Antibody recognition of an FeS cluster biogenesis protein

The surface covered by this antibody Fv combines an exposed strand near the target's N terminus, the lysine-rich helix that follows it, and a neighbouring hydrophobic patch. The target is an FeS cluster biogenesis domain-containing protein from Candidatus Pelagibacteraceae. All structures and outcomes here are computed predictions, untested by experiment.

Target sequence: MNKEIKFTDKAIKQINNLLTQKDKGSFFRIAIKGGGCSGFKYDFSFDKNPKDEDLKFNNILIDKTSADLLKGSEIDYASELIGDSFKISNPQSKSSCGCGVSFSL

Starting antibody: VH: QVQLVESGGGVVRPGRSLRLSCAASGFTLSIYNMNWVRQAPGKGLEWVAYIKYDGSEKYYRDSVKGRFTISRDDSKNTLYLQMNSLRTEDTAVYYCARLAEDVWIDIETQKETFVWGLGTTVTVSS VL: DIVMTQSPLSLSVTPGEPASISCRSSQSLVDSDGLDYLDWYLQKPGHSPQLLIYLENIRASGVPDRFSGSGSGTEYTLKISRVEAEDVGVYYCMQYFDTQYTFGQGTKLEIK

Predicted starting complex, target first:
């Protein structure tokens, strides 16, 4: 069973770059939330409030439920016509929207 | 716990062969690129060989090319280094290592799985 | 091969004081993706090496924030803002820009 989450080099550098621009003690949160065109969406935000059950890796936070749903995923930072954004390739996902931030299970 | 343990080192005469093994535990070797790095007594670190996760690419430092062969057996979760035609300058501690080529975060440990083995000593002397 | 040159090769630091280690490469370590492929490792006495910094300035998990990496192109620096006794060991930079990875010669850090 793949219990790991992969970050591309561009994703890691972009997260670090964004965090250097934030107040000390800020974290980059990755979450799966309800909504989006396929019923679930990936959410990327800044947070100063880590919770006891968060997966915490350096300055990245992922809540336990989201971490379980992200097992085996690759997180990238990619350029597109409408702008640069984080993208997730999730092997548990059955479908996704064209922007890559919404998916179904 | 994520761990790499090397074995197969020893004392041999020049021109002989040794096969080093690197057993991985706490993670599955099959998704990672792997490396051998060596350190001669009192000297610095020296990269030796690389193998891609699917075995499709292998690279060697020039001084060992043609003499050493890196390989993997993912069914045994083990990395190998076959060392032929050994020379006195191959005397070193040999480490297997997962270097920073890919960033994977283990959900349970909350860490990257960057790891070096404990090392195994190869001495080539007449 | 890309030659990695560290300076100084040895330094002795009073606890609580800063330290700085330079690493120079014989060619640029910046790939087409704009990223610098340069790591920093620490080998404590009697131990295997451990990763401190990767991709020029990203701290590995568990590495204290008193360690920082900077630089680009051919010039890189590892800084320790306040040296502690546990920081003793040999520091190496390594490039993984090309398929022939190379290390610097190492910098031995000691406590005064």
């Amino acid at each position: 069973m793949n219990k790991e989450i992969k970050f591309t080099d561009k994703a890691i550098k972009q997260i670090n770059n964004l965090l250097t621009q934030k107040d000390k003690g800020s974290f980059f949160r990755i979450a799966i939330k309800g909504g989006g065109c396929s019923g679930f969406k990936y959410d990327f935000s800044f947070d100063k409030n880590p919770k006891d059950e968060d997966l915490k890796f350096n300055n990245i936070l992922i809540d336990k439920t989201s971490a379980d749903l992200l097992k085996g995923s690759e997180i990238d930072y990619a350029s597109e016509l409408i702008g640069d954004s984080f993208k997730i390739s999730n092997p548990q996902s059955k479908s996704s929207c064209g922007c890559g931030v919404s998916f179904s299970l | 716990q994520v761990q790499l343990v090397e074995s197969g080192g020893g004392v041999v005469r020049p021109g002989r062969s040794l096969r080093l093994s690197c057993a991985a535990s706490g993670f599955t070797l099959s998704i990672y690129n792997m490396n051998w790095v060596r350190q001669a007594p009192g000297k610095g670190l020296e990269w030796v060989a690389y193998i891609k996760y699917d075995g499709s690419e292998k690279y060697y430092r020039d001084s060992v090319k043609g003499r050493f062969t890196i390989s993997r057996d993912d069914s045994k979760n083990t990395l190998y280094l076959q060392m032929n035609s050994l020379r006195t300058e191959d005397t070193a501690v040999y480490y297997c290592a997962r270097l920073a080529e890919d960033v994977w975060i283990d959900i349970e440990t909350q860490k990257e799985t960057f790891v070096w083995g404990l090392g195994t000593t190869v001495t080539v002397s007449s | 091969d890309i030659v990695m040159t560290q300076s100084p090769l040895s330094l002795s630091v009073t606890p609580g004081e800063p330290a700085s280690i330079s690493c120079r490469s014989s060619q640029s370590l910046v790939d087409s993706d704009g990223l610098d492929y340069l790591d920093w490792y620490l080998q404590k006495p009697g131990h295997s090496p451990q990763l401190l910094i990767y991709l020029e300035n990203i701290r590995a998990s568990g590495v204290p924030d008193r360690f920082s990496g900077s630089g680009s192109g051919t010039e890189y620096t590892l800084k320790i803002s306040r040296v502690e006794a546990e920081d003793v060991g040999v520091y190496y930079c390594m490039q993984y820009f090309d398929t022939q990875y190379t290390f610097g010669q190492g910098t031995k850090l000691e406590i005064k």

Numbering runs sequentially along each chain, following no antibody scheme. Antibody residues are marked heavy or light, and unmarked residues belong to the target.

At the start, CDR-H3 lies along the exposed strand, where heavy Val103, heavy Ile105 and heavy Ile107 form backbone hydrogen bonds with Phe7, Ile5 and Lys3, respectively. The light chain covers the helix from Asp9 to Asn16. Each design is made from, and compared with, the best so far, called the parent.

1. Light Leu55→Tyr seems to hurt predicted binding severely. In the parent, this CDR-L2 leucine rests against Asp9 and Lys13, and its backbone hydrogen-bonds to Lys13. With tyrosine, no reliable binding arrangement emerges. The longer, rigid ring may not fit so close to the helix, and leucine stays.

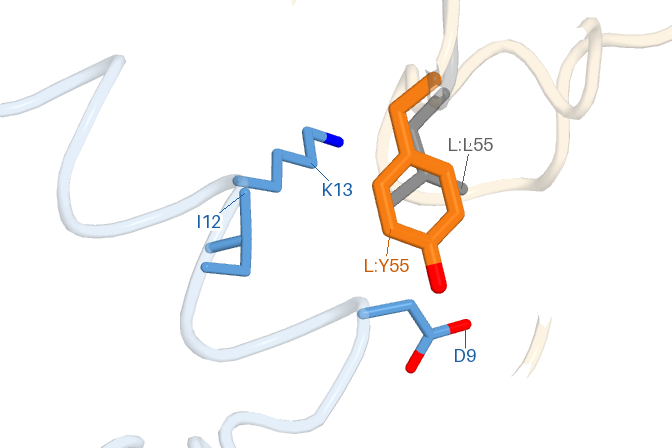
Light Leu55→Tyr beside target Asp9, Ile12 and Lys13, with the old side chain gray, the new one orange and target residues blue. In every panel, a dashed line is a polar contact in that particular model; a bond that most other predictions lack is treated as absent in the text.

2. Heavy Val103→Arg renders the antibody a less potent binder in the prediction. Arginine keeps valine's backbone bond to Phe7 and its contact with Ile12, and adds a salt bridge to Asp9, while other heavy residues gain contacts with Asn2 and Glu4. These gains do not explain the decline; partly burying a charge beside Ile12 may cost more than they return. Valine is retained.

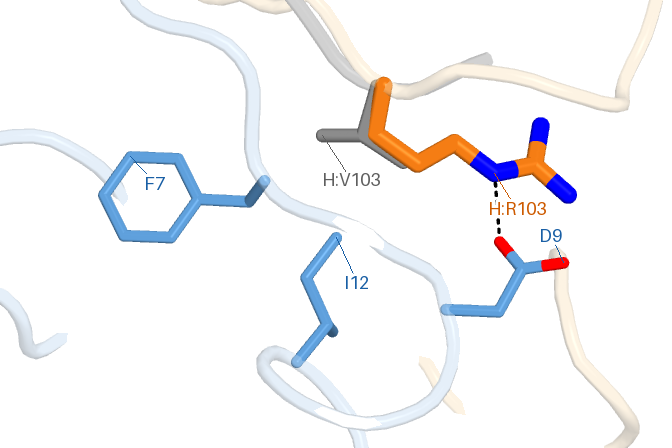
Heavy Val103→Arg with target Phe7, Asp9 and Ile12.

3. Heavy Tyr32→His brings a gain in predicted affinity. Both side chains hydrogen-bond to Glu4 from CDR-H1, but now heavy Thr113 also bonds to Glu4, and heavy Trp104 reaches Ile5. The smaller ring perhaps lets CDR-H3 settle more closely against the strand. This design becomes the parent.

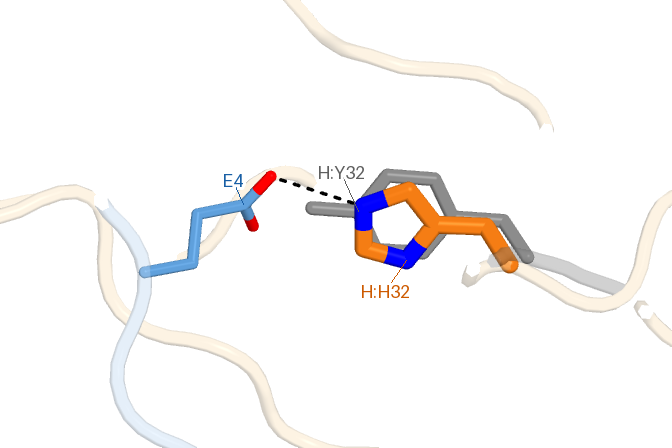
Heavy Tyr32→His with target Glu4.

4. Carrying heavy Ile31→Glu/heavy Ile107→Ala/light Ser61→Tyr, the antibody is predicted to be a much weaker binder than the parent. Heavy Ala107 keeps the backbone bond and still meets Ile5 and Lys71, but loses isoleucine's packing against Lys3 and Leu55. Heavy Glu108 switches its salt bridge from Lys3 to Lys71. Heavy residue 31 still touches Asn2, and light residue 61 remains peripheral. An underfilled hydrophobic patch is a plausible cause, although the changes cannot be separated. None is kept.

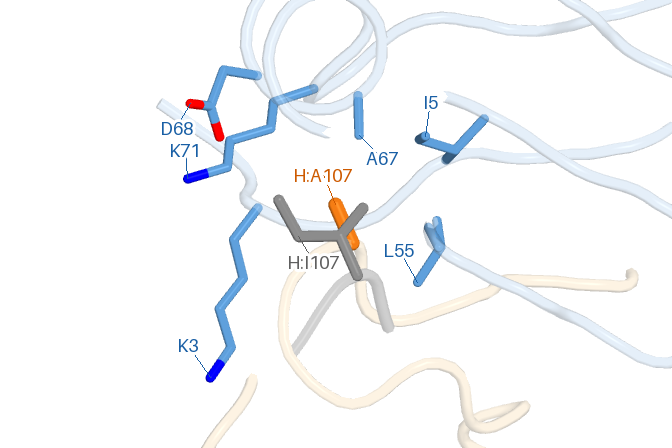
Heavy Ile107→Ala among target Lys3, Ile5, Leu55 and Lys71.

5. If heavy Trp104→Phe is made, binding is expected to be comparable to the parent's. This CDR-H3 ring still lies against Glu4 and Lys6, though it no longer reaches Ile5, and light Tyr37 loses a hydrogen bond to Asp9. A single ring apparently suffices to cover the aliphatic stems of the two charged residues. The parent is unchanged.

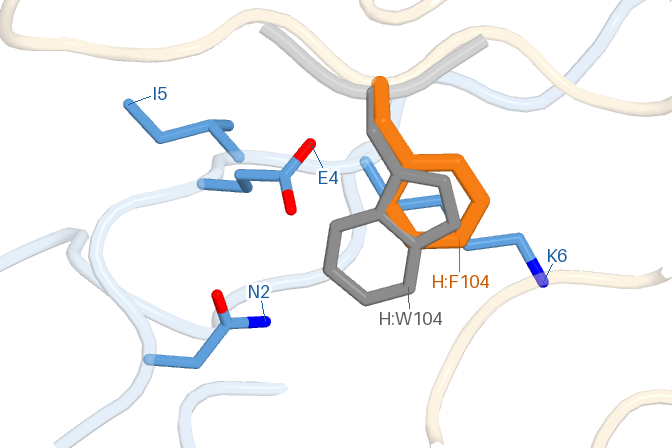
Heavy Trp104→Phe with target Asn2, Glu4, Ile5 and Lys6.

6. Judged against the parent, the heavy Ile31→Ser design has a modelled hold that is neither firmer nor looser. Isoleucine in CDR-H1 leans on Asn2, whereas serine only grazes it, which suggests that this contact at the rim contributes little. The change is not carried forward.

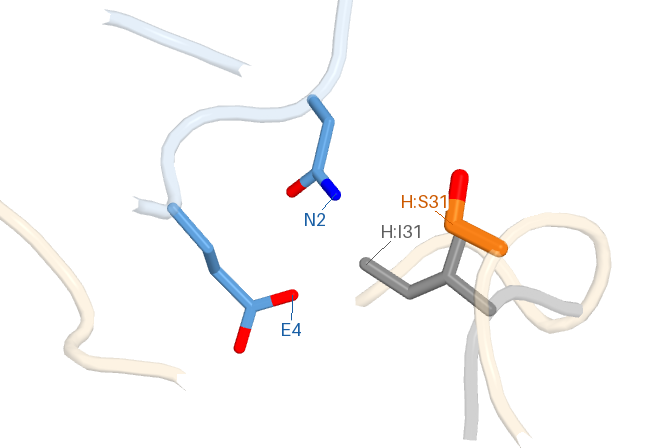
Heavy Ile31→Ser near target Asn2 and Glu4.

7. Heavy His32→Tyr/heavy Trp104→Asp/light Ile58→Val appears to do great harm to predicted binding. The antibody cannot be placed with confidence, so its new contacts are unknown. The first change undoes the histidine of design 3, the second replaces a ring with a negative charge beside Glu4, and the third shortens a CDR-L2 side chain that covers Ile12, Lys13 and Asn16. Any of them may contribute, and the parent stands.

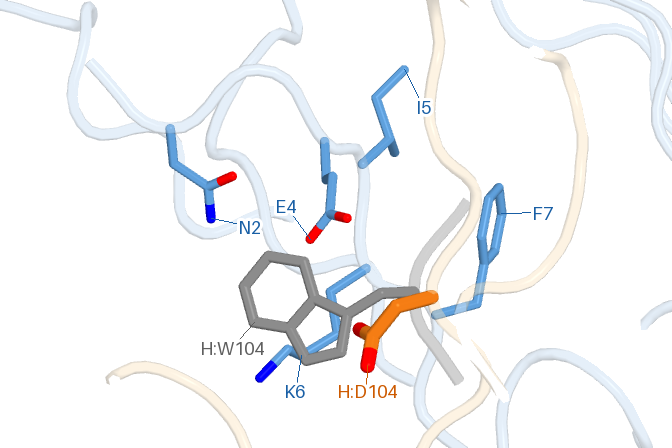
Heavy Trp104→Asp beside target Glu4, Ile5, Lys6 and Phe7.

8. Heavy Val103→Asp/heavy Ile107→Gln/light Ile58→Asp is predicted to render the antibody far less potent at binding. In the parent, heavy Val103 and light Ile58 both touch Ile12, while heavy Ile107 lies among Lys3, Ile5, Leu55 and Lys71. The polar replacements give no dependable complex. They would probably have to shed water against largely nonpolar surfaces, though no single change can be blamed. All are discarded.

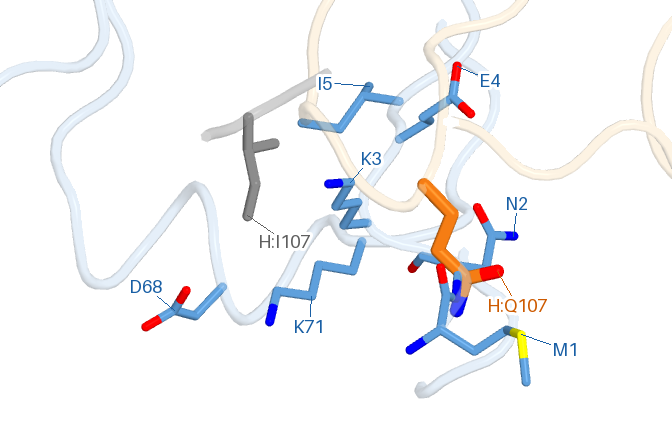
Heavy Ile107→Gln, overlaid on the parent's pose, near target Lys3, Ile5, Asp68 and Lys71.

9. Heavy Val103→Lys brings a large loss of predicted affinity. Like arginine, lysine preserves the Phe7 backbone bond and Ile12 contact and adds a salt bridge to Asp9. Elsewhere, heavy Asp106 stops packing against Lys3, and heavy Thr113 loses its bond to Glu4. Both long cations fare worse despite pairing with Asp9, so the site seems to prefer the compact, β-branched valine, which suits an extended backbone and is kept.

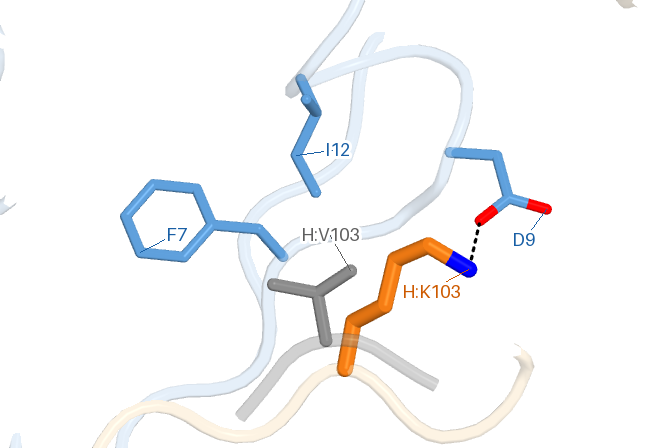
Heavy Val103→Lys with target Phe7, Asp9 and Ile12.

10. With heavy Ile105→Phe, the antibody is expected to be a stronger binder than the parent. Phenylalanine retains the backbone bond to Ile5 and the packing against Phe7 and Phe57, and extends to Asn58. Heavy Gln110 now meets Phe57, light Leu55 meets Ile12, and the backbone of heavy Gly26 bonds to Lys3. A ring probably fills the space by the two target phenylalanines more completely. The new parent carries heavy His32 and heavy Phe105.

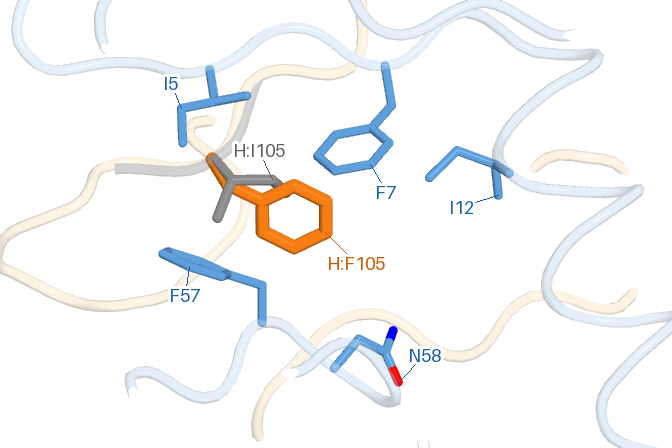
Heavy Ile105→Phe among target Ile5, Phe7, Ile12, Phe57 and Asn58.

11. If heavy Ile31→Thr/heavy Asp102→Phe/light Leu55→His is introduced, binding is predicted to be far poorer. No trustworthy pose is found. The changes remove the salt bridge from heavy Asp102 in CDR-H3 to Lys6, put a polar ring where light Leu55 covers Asp9, Ile12 and Lys13, and alter the rim contact with Asn2. Design 1 makes the light-chain change a suspect, but it is not isolated here. The parent remains.

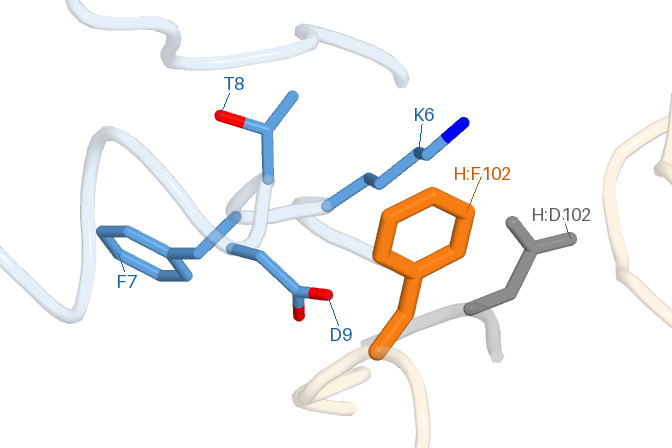
Heavy Asp102→Phe near target Lys6, Phe7, Thr8 and Asp9.

12. Compared with the parent, the heavy Ile107→Phe design has a looser computed hold on the target. The ring keeps isoleucine's backbone bond and its contacts with Lys3, Ile5, Ala67 and Lys71, and adds Leu55, Phe57 and Leu70. The contacts alone do not account for the result, though the ring may crowd a site that isoleucine already fills. Isoleucine stays.

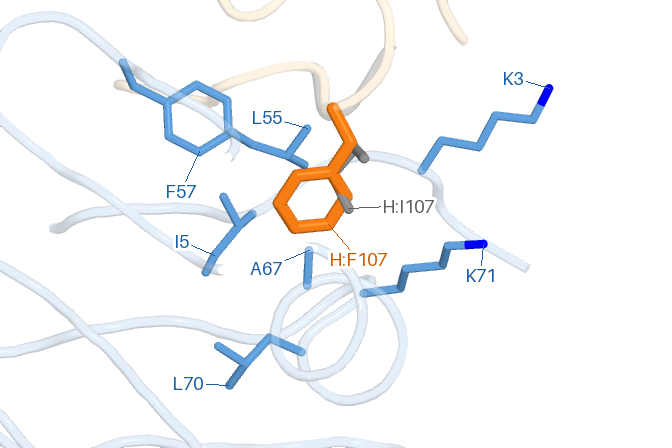
Heavy Ile107→Phe among target Lys3, Ile5, Leu55, Phe57, Ala67, Leu70 and Lys71.

13. Heavy Phe105→Gln seems to damage predicted binding badly. The parent's ring sits against Phe7, Phe57 and Asn58, and with glutamine the position of the antibody becomes uncertain. A flexible, polar amide is presumably a poor partner for this aromatic patch, and the change is dropped.

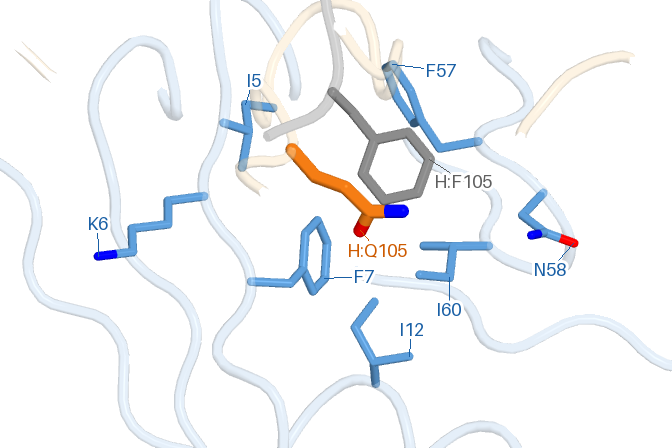
Heavy Phe105→Gln, overlaid on the parent's pose, with target Ile5, Phe7, Phe57 and Asn58.

14. Heavy Asp102→Gly/heavy Trp104→Phe/light Tyr37→Glu makes the antibody a more potent binder, as modelled. Heavy residue 102 trades its salt bridge with Lys6 for a backbone hydrogen bond to Asp9. Heavy Phe104 covers Glu4 and Lys6 but not Ile5. In CDR-L1, light Glu37 gives up tyrosine's hydrogen bond and packing with Asp9 and finds no lasting partner, while light Asp33 gains a salt bridge to Lys10. The bridge from heavy Arg98 to Glu4 is lost. Glycine may let the loop turn toward Asp9 as the tyrosine vacates it, but the credit belongs to the combination, since heavy Phe104 alone is neutral in design 5 and the others are untested singly. All three pass into the parent.

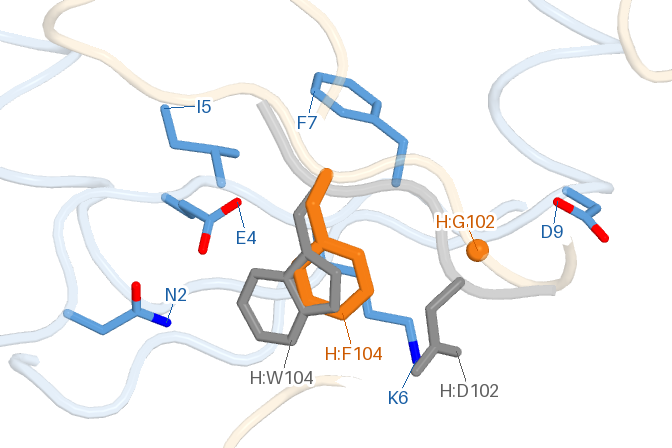
Heavy Asp102→Gly/heavy Trp104→Phe with target Glu4, Ile5, Lys6, Phe7 and Asp9.

15. Light Tyr54→Trp gives a loss in predicted affinity. This framework tyrosine only brushes Ile12 and Asn58, whereas tryptophan packs against Ile12. Meanwhile heavy Phe105 loses Phe7 and Asn58 and picks up Lys56. The bulkier ring may therefore win its contact by displacing a more valuable one. Tyrosine is retained.

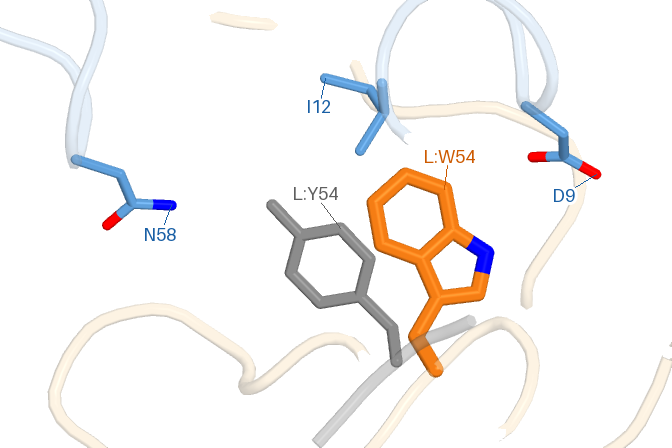
Light Tyr54→Trp with target Asp9, Ile12 and Asn58.

16. Carrying heavy Phe105→Trp, the antibody is predicted to bind more weakly than the parent. Tryptophan preserves the backbone bond and the contacts with Phe7 and Phe57, and spreads onto Ile5, Leu55, Lys56 and Ile62, but leaves Asn58. The wider contact does not explain the decline; the indole may be too large to sit as phenylalanine does. The parent is kept.

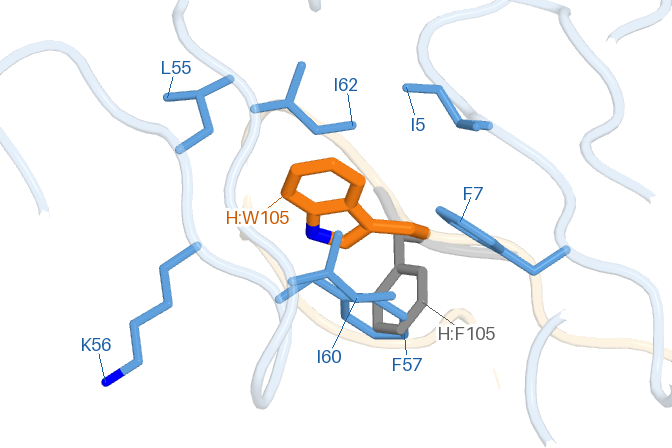
Heavy Phe105→Trp among target Ile5, Phe7, Leu55, Lys56, Phe57 and Ile62.

The best overall is design 14, which carries heavy Tyr32→His/heavy Asp102→Gly/heavy Trp104→Phe/heavy Ile105→Phe/light Tyr37→Glu. Its interface is modelled with confidence, and it is predicted to bind far better than the starting antibody.

Final antibody: VH: QVQLVESGGGVVRPGRSLRLSCAASGFTLSIHNMNWVRQAPGKGLEWVAYIKYDGSEKYYRDSVKGRFTISRDDSKNTLYLQMNSLRTEDTAVYYCARLAEGVFFDIETQKETFVWGLGTTVTVSS VL: DIVMTQSPLSLSVTPGEPASISCRSSQSLVDSDGLDELDWYLQKPGHSPQLLIYLENIRASGVPDRFSGSGSGTEYTLKISRVEAEDVGVYYCMQYFDTQYTFGQGTKLEIK

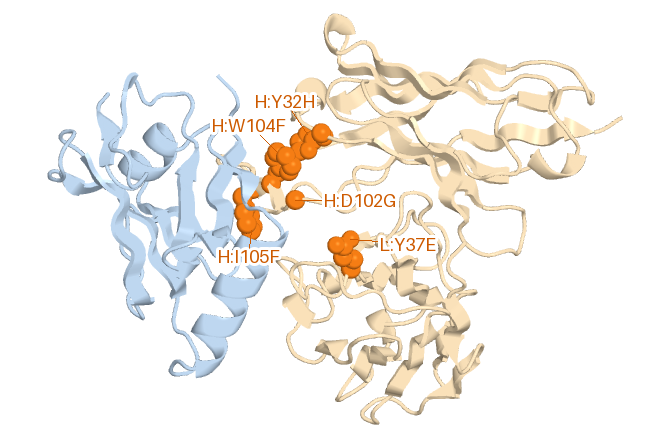
The whole final complex, with the target pale blue, the antibody pale orange and the side chains that differ from the start as orange spheres.

For this target, the predictions favor a CDR-H3 that pairs its backbone with Lys3, Ile5 and Phe7 and presents hydrophobic side chains of matched size: valine at heavy 103 against Ile12, phenylalanine at heavy 105 against Phe7 and Phe57, and isoleucine at heavy 107 by Ile5 and Lys71. Either phenylalanine or tryptophan serves at heavy 104, histidine is preferred to tyrosine at heavy 32 beside Glu4, and heavy 31 tolerates serine. Glycine at heavy 102 and glutamate at light 37 are supported only together with heavy Phe104. Over the helix, the favored design keeps aliphatic residues at light 55 and light 58, with acidic partners for Lys10 and Lys13.

The predictions disfavor long cations at heavy 103, glutamine or tryptophan at heavy 105, and larger rings or added aromatic bulk at heavy 107, light 54 and light 55. Combinations that shrink the hydrophobic side chain at heavy 107 or light 58, or make it polar, also fare badly. On this surface, fit appears to matter more than an added contact or salt bridge.